# Substitutions in a minibinder against YcgJ

The target is YcgJ, a putative bacterial methyltransferase.

Target sequence: MFVKYVRERTDLFDGRPKRLLHVAPESHIAAILKGVPNIDYLSADLDSPHAMVKMDITQIEFPDNSFDIIYCSHVLEHVTEDRQAMREFRRVLKSDGWAILQVPITADITDEDPSVTDPDERLKRFGQHDHVRRYGPDYADRLAESGFDVTVDDWGSQLSPATVKKYGIAPEELIYFCRKG

Starting binder, 64 residues: MTQAEKRELYEALFHKLAPLLIAQGDDELLFEALGNYPNYEKDPEIPIPDEDLAKAIAVDRKMQ

Predicted complex (target, then binder):
């Protein structure tokens, strides 16, 4: 899904120099992104030794307007101060830049409780030991309230069954494409 | 080859070939030969099929 989406619907492969921040880098996505022409690729994680820099996304130690592109997938459901992380992503994103900020949507409305810190209670309520919430479709509203211009893109649902099968796409997965509003 | 050895080789081939195939615009070949890598990375208990490893080796030979 990611490679086909960004090639078809974004300027990632237009050949112009871009600085990209990849948060909590999935190894296969990192390998793919390193093939993009003229990319200044930076990976970041709070704890992983595989990332190029250590980063707390609620306090990003880069200036305003540092990145053309931000990719962050399956991170914000672990972050208690997710709105602060969204504001920081927006701050470091350039005015003509974009971000793809993916989370699992598994609730009808976002369910969160900062007082739930026990991993077993988190598993029962949020579905994983280290999740601090379950996002609902109101996730797009959270992004917008943090200052993003959000497009909720149903791109996967518009693809032929043959394309969906060929690329292993989850056709119901929505893409949260964010511009600095 | 043991599964550990297969997994190590498949991972090395993915990391070598993915950026090259992307740079060449050969996305379809990347998905056809190496597209299951994310599943194997996510779950170390899934055995690497001999067919998948053979496809990756064949692409590597073609690109040499």
């Amino acid at each position: 899904m990611f490679v086909k989406y960004v090639r078809e619907r974004t300027d990632l492969f237009d050949g112009r120099p871009k600085r990209l921040l990849h948060v909590a880098p999935e190894s296969h996505i990192a390998a793919i992104l390193k093939g993009v022409p003229n990319i200044d690729y930076l990976s970041a994680d709070l704890d992983s030794p595989h990332a190029m820099v250590k980063m707390d996304i609620t306090q990003i130690e880069f200036p305003d307007n540092s990145f053309d592109i931000i990719y962050c997938s399956h991170v914000l459901e672990h972050v208690t101060e997710d709105r602060q992380a969204m504001r920081e992503f927006r701050r470091v994103l350039k005015s003509d830049g974009w971000a793809i900020l993916q989370v699992p949507i598994t609730a009808d409305i976002t369910d969160e409780d900062p007082s739930v810190t026990d991993p077993d209670e988190r598993l029962k309520r949020f579905g994983q030991h280290d999740h601090v919430r379950r996002y609902g479709p109101d996730y797009a509203d959270r992004l917008a309230e943090s200052g993003f211009d959000v497009t909720v893109d149903d791109w996967g649902s518009q693809l032929s069954p043959a394309t969906v099968k060929k690329y292993g796409i989850a056709p119901e997965e929505l893409i949260y494409f964010c511009r600095k509003g | 080859m043991t599964q550990a050895e297969k997994r190590e080789l498949y991972e090395a081939l993915f990391h070598k070939l993915a950026p090259l195939l992307i740079a060449q615009g050969d996305d379809e070949l990347l998905f056809e030969a190496l597209g299951n890598y994310p599943n194997y990375e996510k779950d170390p208990e899934i055995p690497i099929p001999d067919e998948d490893l053979a496809k990756a080796i064949a692409v590597d030979r073609k690109m040499q």

The site includes YcgJ's helical stretch from Ser27 to Gly35, along with Val3, Arg7, Phe13, Lys166 and Tyr167. The binder meets it with two helices. All structures and binding effects here come from computation, with none measured. Each trial alters the best design so far, the incumbent.

## Glycine at 19 and 28, phenylalanine at 37

Do glycines in place of Pro19 and Glu28, with phenylalanine in place of Tyr37, hurt or help? They hurt predicted binding badly, leaving no reliable pose. Pro19 had rested against target Ala31 and Lys34, Glu28 had paired with target Lys166, and Tyr37 had touched target His28. Glycine removes side chains and loosens helices, but the blame cannot be divided.

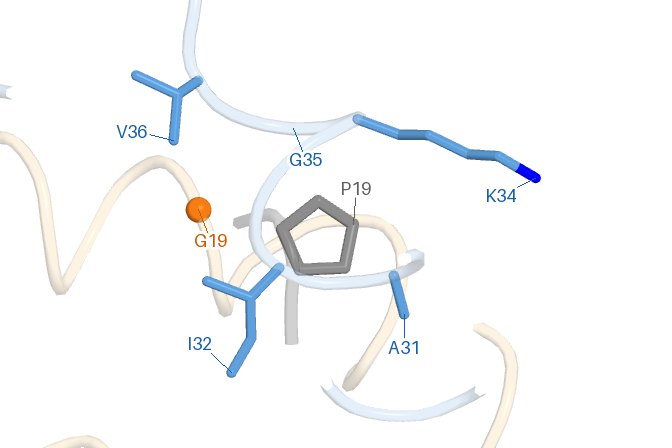
Glycine in place of Pro19 near target Ala31 and Lys34, with the old side chain gray, the new orange and target residues blue. These views use one predicted model apiece and draw its polar contacts as dashes; some don't hold up in repeat predictions, and the text doesn't count them.

## Aspartate at 39

Could aspartate in place of Asn39 weaken the interaction? Unlikely; predicted binding stays similar. Neither side chain keeps a steady contact with the target.

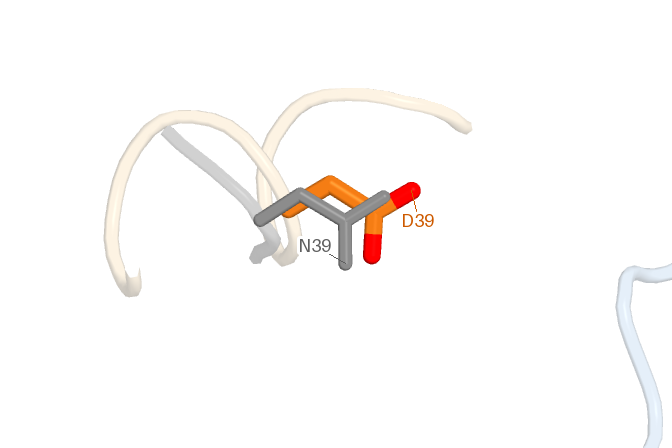
Aspartate in place of Asn39, with no target residue close enough to draw.

## Leucine at 18

Does leucine in place of Ala18 disrupt association? Yes, severely, the prediction says. Ala18 sits against target Ala31, and leucine yields no dependable pose. Two alanines let helices approach closely, so the larger side chain probably has no room.

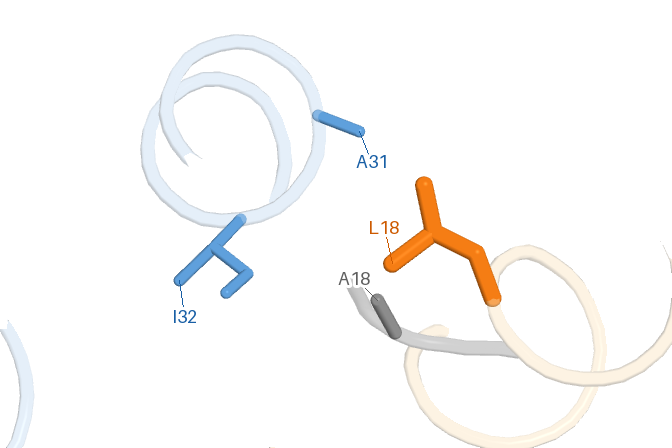
Leucine in place of Ala18, beside target Ala31 and Ile32.

## Glutamine at 22

Would glutamine in place of Ile22 improve our hit? No, it is a major predicted setback, with no convincing pose. Ile22 nestles among target Val3, Phe13, Ile32 and Gly35, its backbone hydrogen-bonded to target Arg7. A polar amide likely finds few partners in that greasy hollow.

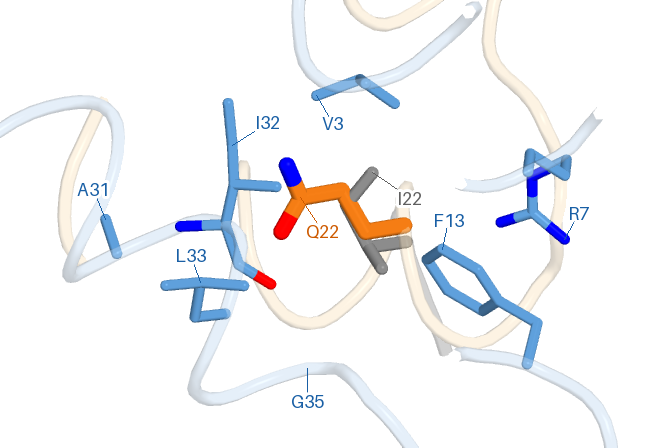
Glutamine in place of Ile22, overlaid on the earlier pose near target Val3, Phe13 and Ile32.

## Tyrosine at 42

Does tyrosine in place of Lys42 make a better binder? No, its predicted binding is about the same. Neither residue holds a steady target contact, although neighboring Glu41 gains hydrogen bonds to the backbone of target Ser27 and His28.

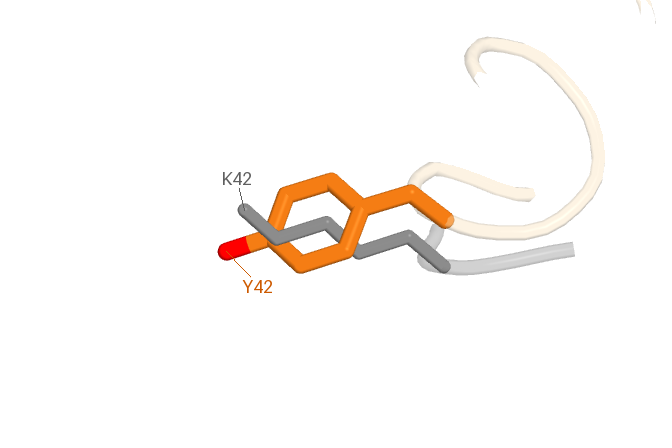
Tyrosine in place of Lys42, with no target residue within drawing range.

## Valine at 22, tyrosine at 31 and 42

Does binding go up, down or stay flat with valine in place of Ile22 and tyrosines in place of Phe31 and Lys42? Up, by prediction, and this becomes the incumbent.

Val22 loses target Val3 but keeps the rest of the hollow and the backbone bond. Tyr31 trades target Val3 for Met1 while keeping Tyr167. Tyr42 now leans on target His28, Glu41 again gains its bonds to the target backbone, and Ala18 loses its contact. Tyr42 did little alone, so the gain may need the other substitutions or the combination.

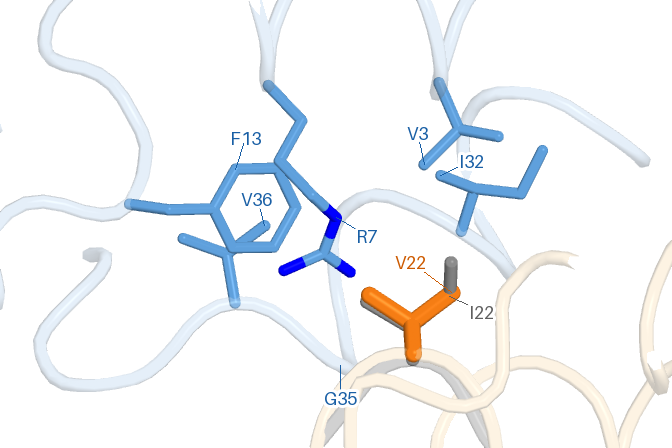
Valine in place of Ile22, among target Arg7, Phe13, Ile32 and Gly35.

## Aspartate at 22

Does aspartate in place of Val22 hurt or help? It sharply hurts predicted binding, and no trustworthy pose emerges. Target Arg7 is nearby, but valine's side chain was lying against target Phe13, Ile32 and Gly35. As with glutamine, burying a polar group there is probably too costly.

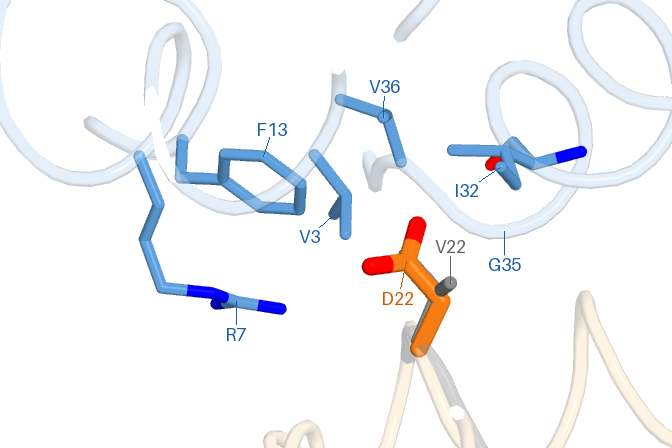
Aspartate in place of Val22, overlaid on the earlier pose near target Arg7, Phe13 and Ile32.

## Valine at 19, glutamine at 38, serine at 41

Could valine in place of Pro19, glutamine in place of Pro38 and serine in place of Glu41 weaken the interaction? Yes, greatly, as modelled, with no settled pose. The prolines had touched target Ala31 and Lys34, and His28, respectively. Serine may be too short for Glu41's hydrogen bonds to target Ser27 and His28, though any of the three could be responsible.

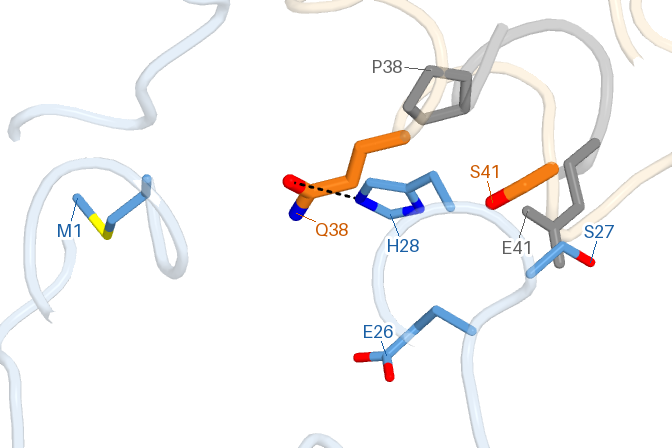
Serine in place of Glu41 and glutamine in place of Pro38, near target Glu26, Ser27 and His28.

## Glutamate at 15, isoleucine at 22, phenylalanine at 31

Do glutamate in place of His15, isoleucine in place of Val22 and phenylalanine in place of Tyr31 disrupt association? Yes, predicted association collapses, without a reliable pose. The latter two restore starting residues that already fitted the site, so suspicion falls on losing His15 and its hydrogen bond to target Ser27.

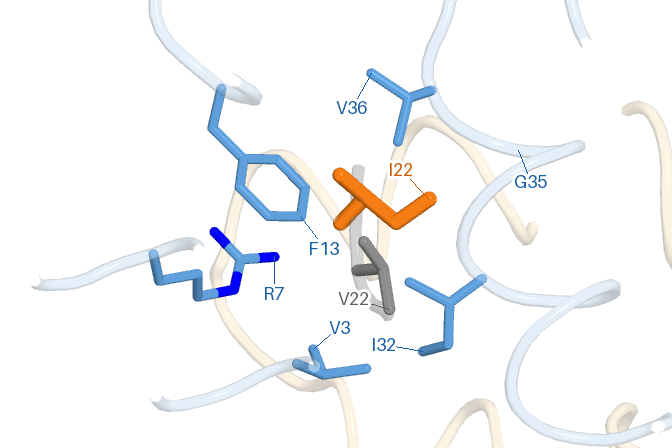
Isoleucine in place of Val22, near target Val3, Phe13 and Ile32.

## Arginine at 19

Would arginine in place of Pro19 improve our hit? No, it is a large computed setback. Arginine keeps proline's contact with target Lys34 but loses Ala31, and it brings two positive charges together, which likely repel. The interface shifts: despite some new packing elsewhere, Val22 loses its bond to target Arg7 and its contact with Gly35.

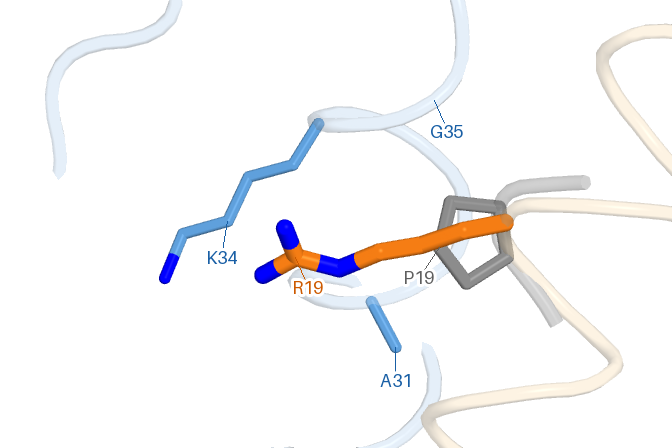
Arginine in place of Pro19, beside target Ala31, Lys34 and Gly35.

## Glutamate at 15

Does glutamate in place of His15, on its own, make a better binder? No, a far worse one in the prediction, with no credible pose. This substitution suffices to explain the earlier triple's loss. Glutamate can accept a hydrogen bond, but its charge and shape apparently cannot stand in for histidine beside target Ser27.

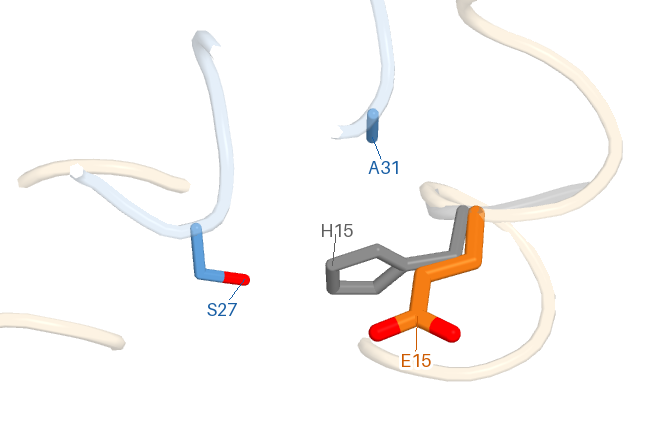
Glutamate in place of His15, near target Ser27 and Ala31.

## Leucine at 14, isoleucine at 22, glutamate at 31

Which way does binding move with leucine in place of Phe14, isoleucine in place of Val22 and glutamate in place of Tyr31? Down, in the model. Phe14 had covered target His28 and Ala31, whereas leucine only grazes Ala31. Ile22 reaches more of the hollow, and Glu11 and His15 gain bonds to target Ser27. Glu31 keeps target Met1 and Tyr167 as neighbors, but a charge may suit them less than a ring does. No substitution is isolated here.

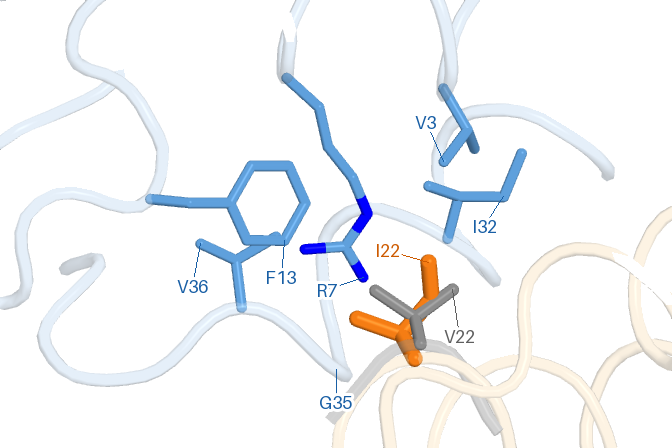
Isoleucine in place of Val22, among target Val3, Phe13, Ile32 and Val36.

## Leucine at 14, glutamate at 27, phenylalanine at 41

Do leucine in place of Phe14, glutamate in place of Asp27 and phenylalanine in place of Glu41 hurt or help? They hurt predicted binding. Leu14 again just brushes target Ala31. Glu27 loses aspartate's salt bridge to target Arg7, and Val22's bond to that arginine goes too. Phe41 lies against target Glu26, Ser27 and His28 but cannot make Glu41's hydrogen bonds. These polar losses plausibly outweigh the added packing.

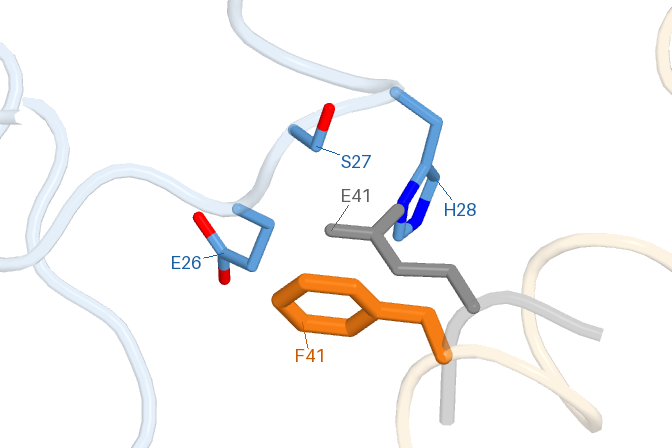
Phenylalanine in place of Glu41, against target Glu26, Ser27 and His28.

## Serine at 27

Could serine in place of the binder's Asp27 weaken the interaction? Yes, it is expected to weaken it drastically, and no firm pose remains. Short, neutral serine cannot form the salt bridge with target Arg7, which looks like an anchor.

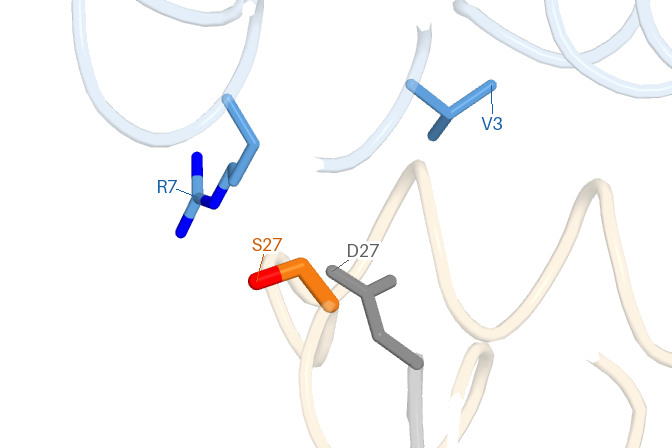
Serine in place of Asp27, near target Val3 and Arg7.

## Leucine at 14

Does leucine in place of Phe14, by itself, disrupt association? No, predicted association is promoted, and this variant becomes the incumbent. Leucine gives up target His28 and hardly reaches Ala31. However, Glu11 bonds to target Ser27, while His15 bonds to that residue's backbone and meets target Ala31. The smaller side chain may let the first helix settle better. The earlier losses with Leu14 therefore probably came from the accompanying substitutions.

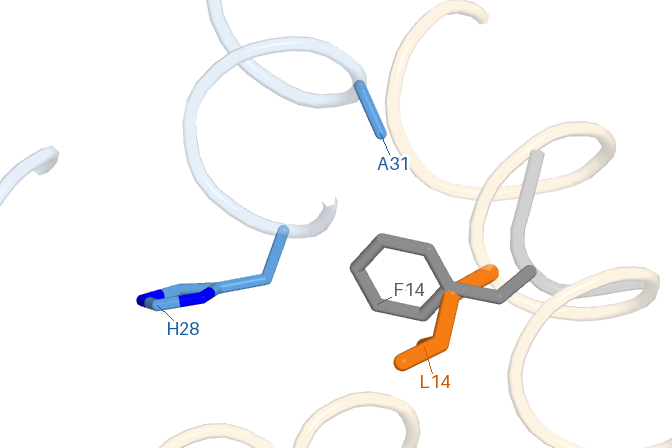
Leucine in place of Phe14, near target His28 and Ala31.

## Aspartate at 39, with Leu14

Would aspartate in place of Asn39 improve the present incumbent? Yes, it is a predicted improvement, and it is kept. Position 39 still has no steady target contact. Leu14 now rests on target Ser27, His28 and Ala31, while the contacts Glu11 and His15 just gained disappear. The contacts do not explain why a previously neutral substitution helps here.

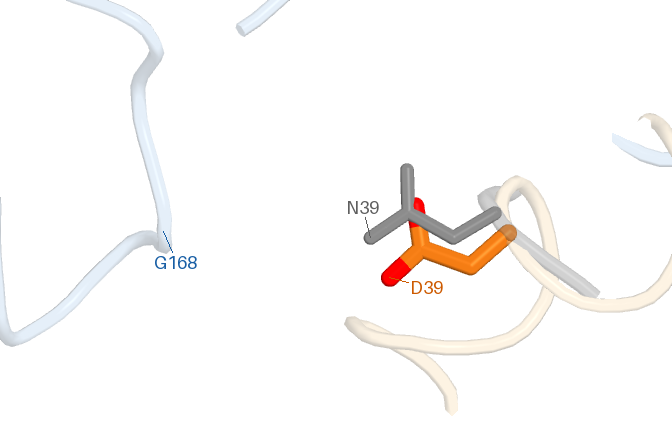
Aspartate in place of Asn39, with target Gly168 nearby.

## The resulting design

The best design overall carries Leu14, Val22, Tyr31, Asp39 and Tyr42. Its predicted binding is far better than the starting binder's, and its interface is modelled with confidence.

Final sequence: MTQAEKRELYEALLHKLAPLLVAQGDDELLYEALGNYPDYEYDPEIPIPDEDLAKAIAVDRKMQ

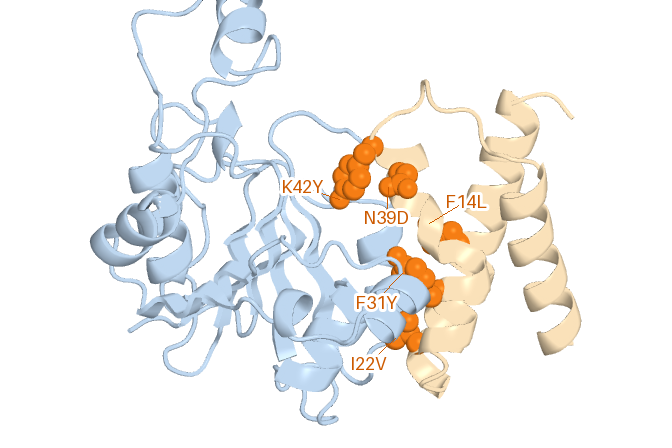
The final complex, with the target pale blue, the binder pale orange and side chains that differ from the start as orange spheres.

## What YcgJ wants from a binder

On the first helix, the predictions favor leucine over phenylalanine at 14, histidine at 15 for target Ser27, a small alanine at 18 against target Ala31, and proline at 19. Position 22 wants a branched hydrophobic residue, valine or isoleucine, for the hollow at target Phe13 and Ile32.

On the second helix, they favor aspartate at 27 for target Arg7. With less direct evidence, they support Glu28 for target Lys166, an aromatic ring at 31 for target Tyr167, and hydrogen-bonding Glu41 with Tyr37, Pro38 and Tyr42 around target His28. The benefit of Asp39 depends on the surrounding sequence.

They argue against glutamate at 15, bulk at 18, a positive charge at 19 beside target Lys34, polar side chains at 22, and giving up the salt bridge at 27.